# Mutating a nanobody against a helix-turn-helix transcriptional regulator

The starting design was a 119-residue nanobody (VHH) modelled against a mostly helical face of a helix-turn-helix transcriptional regulator from Bacillota. All structures and binding changes described here were computed rather than measured.

Target sequence: MGKREHIYEIIAENIRKERRRLGITQAELAERADVSLDTIKSVENGRRAMSLDTYLNIVHALESSPRFDEPAAPRKTH

Starting design: EVQLLESGGGLVQPGGSLRLSCAASGRTFRIVGMAWFRQAPGKERELVSEISRILGITYADSVKGRFTISRDNSKNTLYLQMNSLKPEDTAVYYCNARARYGRGLYDYWGQGTLVTVSS

Predicted starting complex, target first:
Amino acid sequence: MGKREHIYEIIAENIRKERRRLGITQAELAERADVSLDTIKSVENGRRAMSLDTYLNIVHALESSPRFDEPAAPRKTH
Amino acid sequence: EVQLLESGGGLVQPGGSLRLSCAASGRTFRIVGMAWFRQAPGKERELVSEISRILGITYADSVKGRFTISRDNSKNTLYLQMNSLKPEDTAVYYCNARARYGRGLYDYWGQGTLVTVSS
Repeated sequence: MGKREHIYEIIAENIRKERRRLGITQAELAERADVSLDTIKSVENGRRAMSLDTYLNIVHALESSPRFDEPAAPRKTH
Repeated sequence: EVQLLESGGGLVQPGGSLRLSCAASGRTFRIVGMAWFRQAPGKERELVSEISRILGITYADSVKGRFTISRDNSKNTLYLQMNSLKPEDTAVYYCNARARYGRGLYDYWGQGTLVTVSS
């Protein structure tokens, strides 16, 4: 019986929180990261390791968002 | 633009240690993540370790427990401490930085530093 790495649960939480902060769905993230929706669901579950390339594709998609640097709380400015 | 300059490579025996450095200059305040990659002869370039807001500090399985990545933000320098080196660690090691300009994300690469681990 294998043991689950704690780091993958931490990574999963960070990805999920950032995706939700950016206001995009798992399907939208999958499309932007060029991975399957099942891959995003597995990553955000955090119960098994994915390849480091998979994590990088997802992170790069999040970092590329126009809203990546915006504060957590919404602000409207004219 | 970000410019990256690696140093610290060389020839060591198995079990030895090396410390790689990557000095970043230019618009370094735009950097959102930095990483070390390596490319062995006849192989594809592969990620060794990354430090970023989202991933924190991560390592390839093959180097966990032996390599340590760190970043000195005051000097804009990325480090890779490489302990317990093995012949399979022989490669050119590249520094990578991802930086945002406007709404774009860009990769920047150093020219690489050679690490040779040989008996």

Residues are numbered sequentially along each chain, not by an antibody scheme. In the binder's CDR2, Ile54 and Leu55 lay on a hydrophobic patch formed by target Tyr55, Val59, Leu62 and Phe68, while Arg53 paired with target Glu18. In CDR3, Arg98 formed a salt bridge with target Glu63, Arg100 hydrogen-bonded to the target backbone, and Leu105 rested on the end of a target helix.

## 1. R98L/L105F

Carrying R98L/L105F, the binder was predicted to bind worse than the starting design, which remained the working design. Binder Arg98 and Leu105 had both contacted target His60 and Glu63, but the variant could not be placed reliably. The lost salt bridge, the bulkier ring at 105, or both may have been responsible.

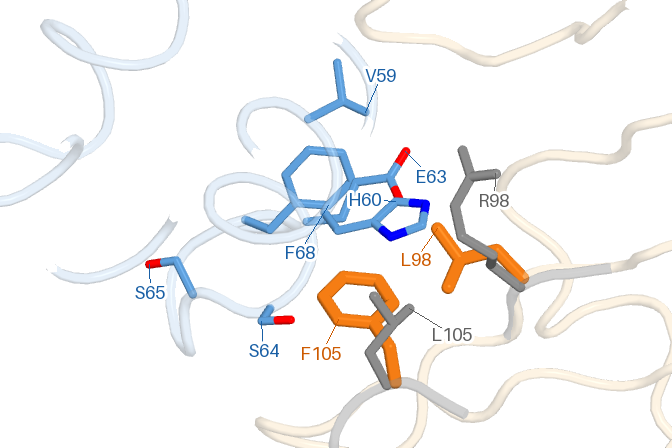
R98L/L105F laid onto the earlier pose near target His60, Glu63 and Ser64, with old side chains gray, new ones orange and target residues blue. The close-ups each come from a single predicted structure, whose polar contacts are dashed; a bond that most other predictions lack is treated as absent in the text.

## 2. I54K/T58L

The predicted effect of I54K/T58L was a reduction in binding, and neither mutation was kept. Binder Ile54 had packed against target Val59, Leu62 and Phe68, whereas Thr58 only grazed target Ile11 and Leu52. No dependable pose emerged. Burying a charged lysine in that patch would plausibly be costly, although the two mutations were not tested separately.

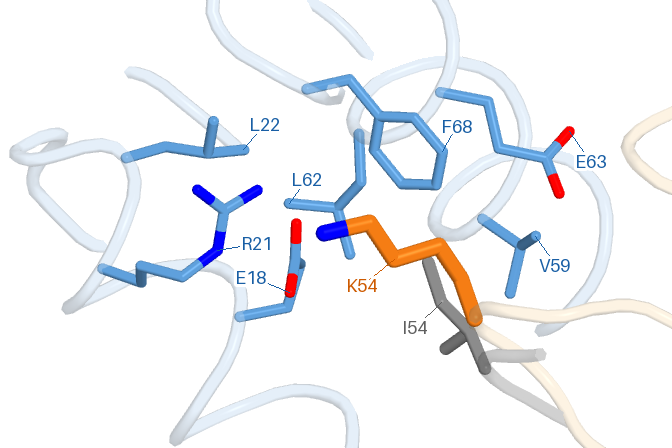
I54K laid onto the earlier pose, with target Glu18, Val59, Leu62 and Phe68.

## 3. R98K

R98K was predicted to make the binder stick less tightly and was discarded. Binder Arg98 had lain against target His60 and paired with Glu63; with lysine, the binding mode became uncertain. Since the charge was preserved, the position probably depended on arginine's longer reach or its flat guanidinium group, which can donate hydrogen bonds in several directions.

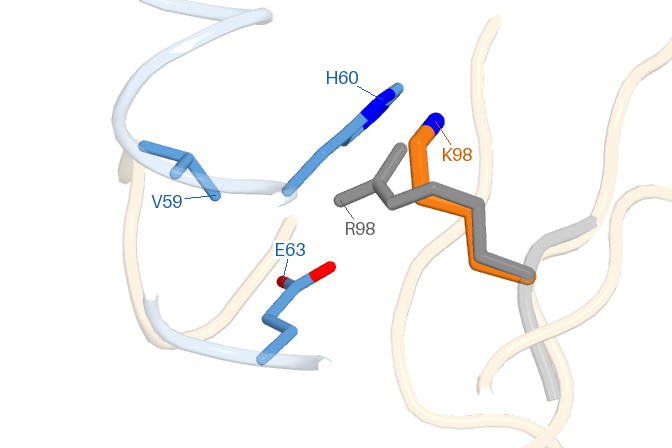
R98K laid onto the earlier pose, beside target Val59, His60 and Glu63.

## 4. L55F

Variant L55F had higher predicted affinity than the working design and replaced it. Binder Leu55 had touched target Tyr55 and Val59. Phenylalanine kept both and also reached target Ile11, Asn14 and Ile15, suggesting that the larger ring filled a space between helices.

The pose shifted as well. Binder Arg30 gained a salt bridge to target Asp69, binder Arg45 met target Leu52, and binder Ile54 exchanged packing against target Val59 for packing against Asn14.

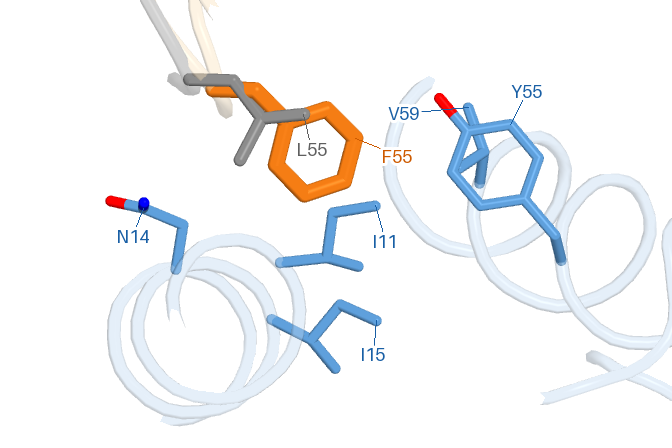
L55F with the old binder laid onto the new pose, among target Ile11, Asn14, Ile15, Tyr55 and Val59.

## 5. R103Y

With R103Y, the binder was predicted to bind far worse than the working design, so arginine stayed. Arg103 in CDR3 had only brushed target Ser64, yet the tyrosine variant had no well-defined pose. The contacts did not explain so large a loss.

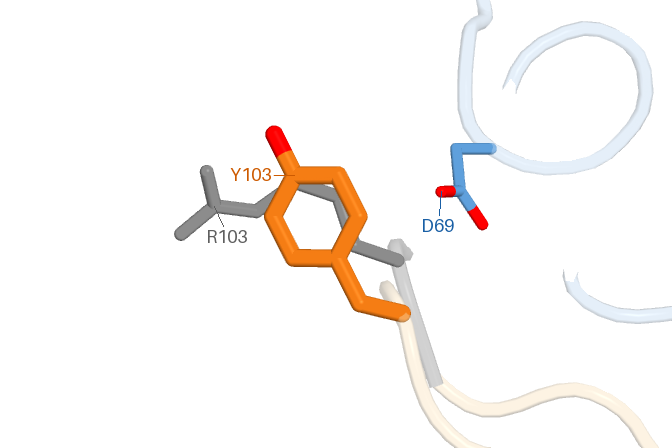
R103Y shown with target Asp69.

## 6. V32W

The computed effect of V32W was a large reduction in binding, and the mutation was dropped. Val32 in CDR1 had sat against target Glu63 and Phe68. The variant could not be positioned with confidence, perhaps because an indole ring was too large for the space that valine occupied.

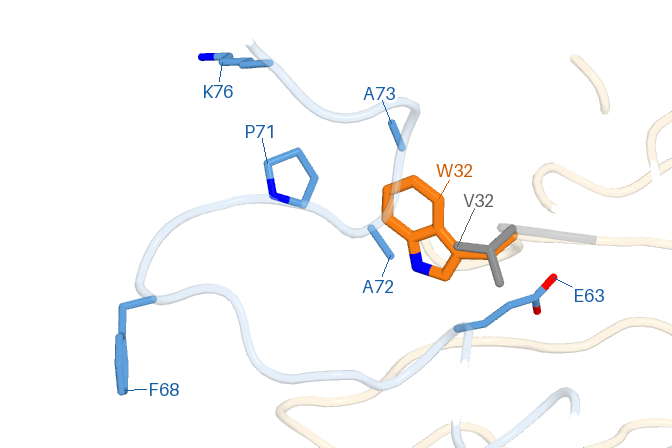
V32W with target Glu63, Phe68 and Pro71.

## 7. L105V

Put simply, L105V made the modelled binder stick more tightly, and it joined L55F in the working design. Binder Val105 touched target His60, Glu63 and Ser64, just as leucine had, while binder Asp107 gained a contact with target Leu56. The shorter side chain may have let this stretch of CDR3 settle closer to the helix.

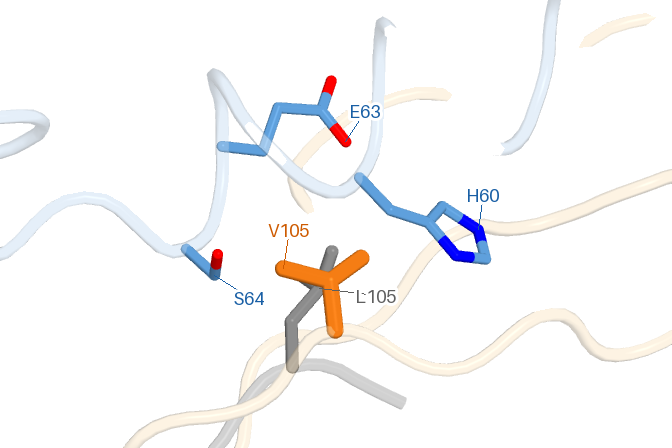
L105V against target His60, Glu63 and Ser64.

## 8. R53K

For R53K, predicted affinity was similar to that of the working design, which was left unchanged. Binder Arg53 had formed a salt bridge with target Glu18 but also lay near the like charge of target Arg21. Lysine gave up both, stayed against target Phe68 and hydrogen-bonded to its backbone. These gains and losses may have roughly cancelled.

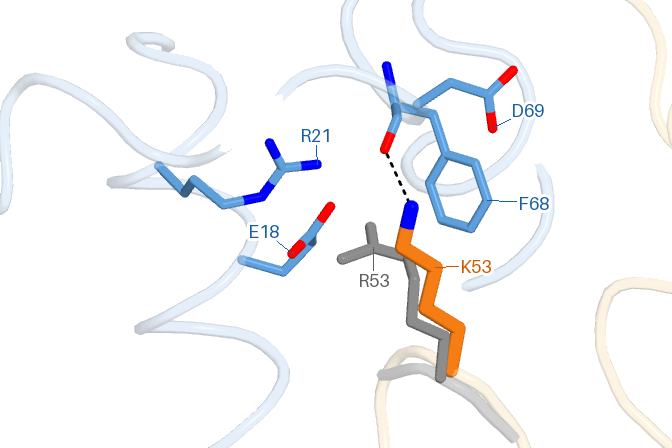
R53K with target Glu18, Arg21, Phe68 and Asp69.

## 9. R98S

Carrying R98S, the binder was expected to bind far worse, and the variant was set aside. In the working design, Arg98 lay across target Val59 and Glu63 and paired with the latter's carboxylate. Serine is too short to replace that packing and has no charge, which probably explains why no reliable pose was found.

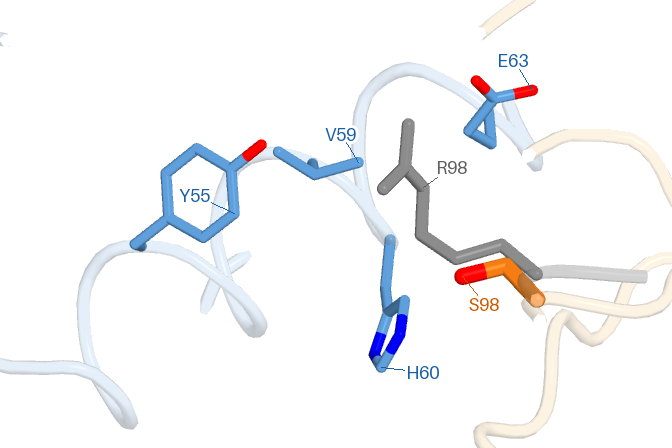
R98S near target Tyr55, Val59, His60 and Glu63.

## 10. R98Q/V105L

Judged against the working design, R98Q/V105L greatly reduced predicted binding and was not kept. Binder Arg98 and Val105 had both met target Glu63, but the variant's placement was uncertain. Returning to Leu105 undid an earlier gain. However, variant 4 had a defined pose and differed from this one only at position 98, suggesting that neutral glutamine could not stand in for arginine.

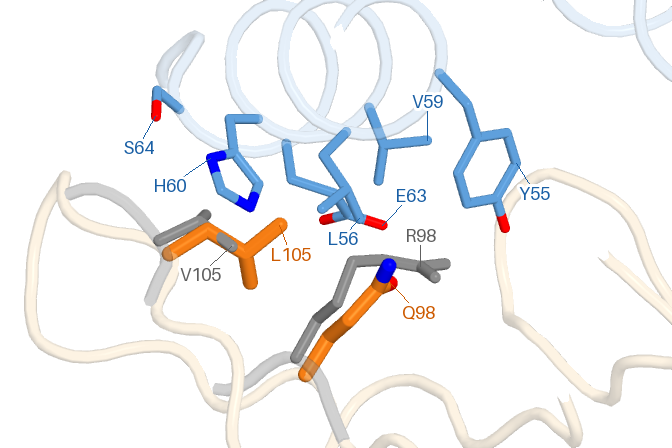
R98Q/V105L with target Val59, His60, Glu63 and Ser64.

## 11. R100Y

R100Y was predicted to loosen binding and was not adopted. Binder Arg100 had hydrogen-bonded to the backbone of target Glu63 and Ser65, touched Ser64 and Phe68, and formed a salt bridge with Asp69. Tyrosine retained only the bond to Glu63, and its neutral ring seemed a poorer match for this polar, acidic site. Although binder Arg98 gained target His60, CDR2 lost packing against target Ile11, Asn14 and Phe68.

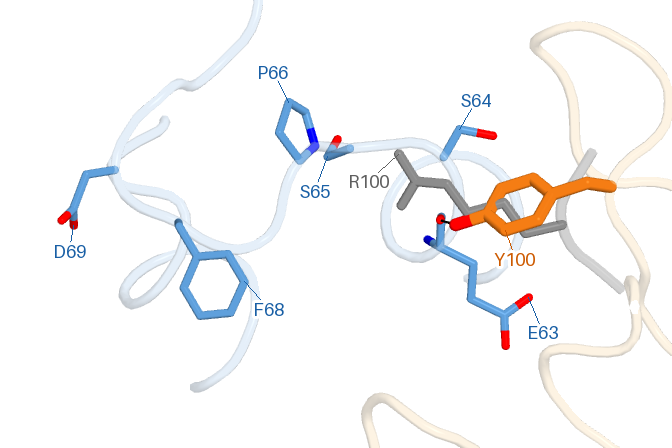
R100Y beside target Glu63, Ser65, Phe68 and Asp69.

## 12. E50M/F55L

Variant E50M/F55L had far lower predicted affinity, so the working design stood. Binder Glu50 had hydrogen-bonded to target Tyr55, and binder Phe55 had bridged the target's helices. The variant gave no trustworthy pose. Methionine would be a poor hydrogen-bond partner and leucine reversed the gain of variant 4, but the share of the loss due to each was unresolved.

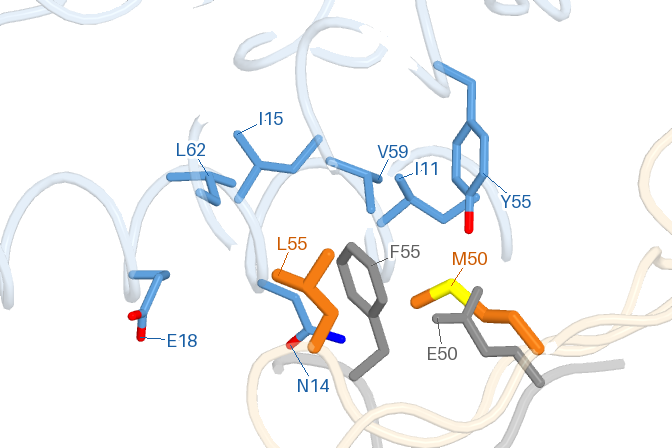
E50M/F55L with target Ile11, Asn14, Ile15, Tyr55 and Val59.

## 13. F55Y

With F55Y, the binder was predicted to bind far worse, and phenylalanine was retained. Its ring had been surrounded by target Ile11, Asn14, Ile15, Tyr55 and Val59. Adding just a hydroxyl left the pose undetermined, suggesting that this largely nonpolar pocket lacked either room or a hydrogen-bond partner for it.

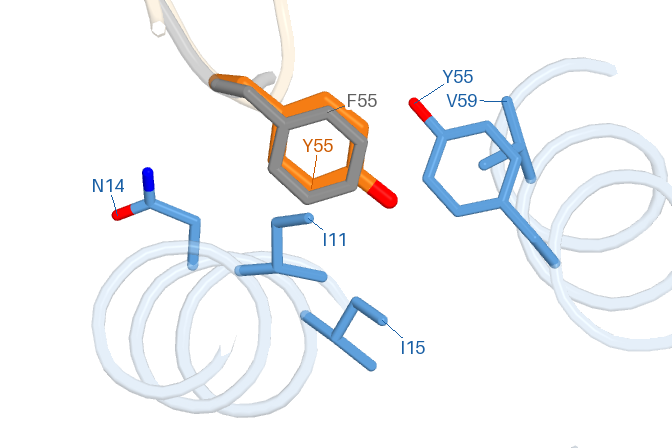
F55Y among target Ile11, Asn14, Ile15, Tyr55 and Val59.

## 14. R100N

The effect of R100N on computed binding was a reduction, and Arg100 stayed. Like tyrosine, asparagine kept only the hydrogen bond to the backbone of target Glu63. The pose shifted, bringing binder Phe55 onto target Leu62 while binder Val32 and Arg53 lost target Phe68. Both replacements at position 100 suggested that engaging the target's loop called for a long, positively charged side chain.

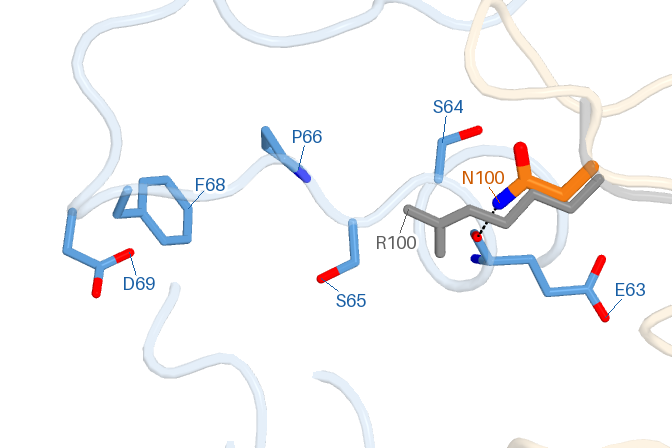
R100N beside target Glu63, Ser65, Phe68 and Asp69.

## 15. I54L

I54L was predicted to make the binder stick more tightly and was carried forward. Binder Ile54 had contacted target Asn14, Glu18, Leu62, Glu63 and Phe68. Leucine gave up Asn14 and Glu63 and picked up target Val59, while neighbouring binder Arg53 gained a salt bridge to target Asp69. Moving the branch point away from the backbone may have improved the fit while preserving hydrophobicity.

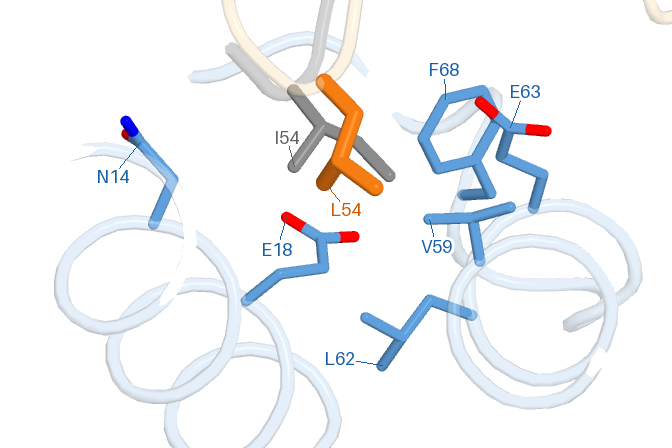
I54L with target Asn14, Glu18, Val59, Leu62, Glu63 and Phe68.

## 16. T58V/D107F

Variant T58V/D107F had higher predicted affinity than the working design, and both mutations were kept. At binder position 58, replacing a hydroxyl with a methyl preserved contact with target Ile7 and added Ile10. Binder Phe107 lost aspartate's hydrogen bond to target His60, but still lay against Leu56 and His60 and also reached Val59. Both mutations put nonpolar groups on nonpolar surface, and either could have supplied the gain.

In the binder's framework, Asp61 gained a hydrogen bond to the backbone of target Ile7, and Trp109 met target Leu56. Some packing was lost, including that of binder Leu54 on target Val59.

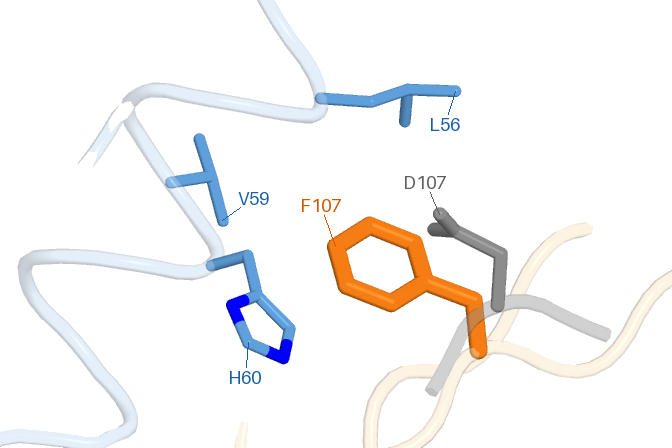
D107F against target Leu56, Val59 and His60.

## The final design and what the target favors

The best design was variant 16, which carried I54L/L55F/T58V/L105V/D107F. It was predicted to bind far better than the starting design, and its interface was modelled with confidence.

Final sequence: EVQLLESGGGLVQPGGSLRLSCAASGRTFRIVGMAWFRQAPGKERELVSEISRLFGIVYADSVKGRFTISRDNSKNTLYLQMNSLKPEDTAVYYCNARARYGRGVYFYWGQGTLVTVSS

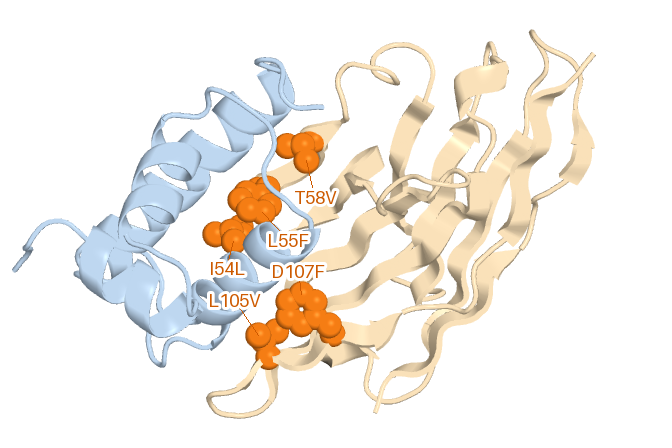
The final complex, with the target pale blue, the binder pale orange and the I54L/L55F/T58V/L105V/D107F side chains as orange spheres.

The predictions favored a closely fitted hydrophobic centre, with binder Phe55 between the target's helices, leucine beside it at 54 and a compact valine at 105. Binder Val58 and Phe107, favored as a pair, extended the nonpolar contact. Next to this centre, the predictions favored arginine at binder position 98, facing target Glu63, and at 100, reaching the target's backbone and Asp69. Arginine was also preferred to tyrosine at binder position 103, for unclear reasons, while position 53 accepted arginine or lysine.

The binder changes to avoid, on these predictions, were a hydroxyl on the ring at 55, tryptophan's bulk at 32, probably a charge at 54, a neutral residue at 100, and any of the tested replacements for Arg98, even lysine.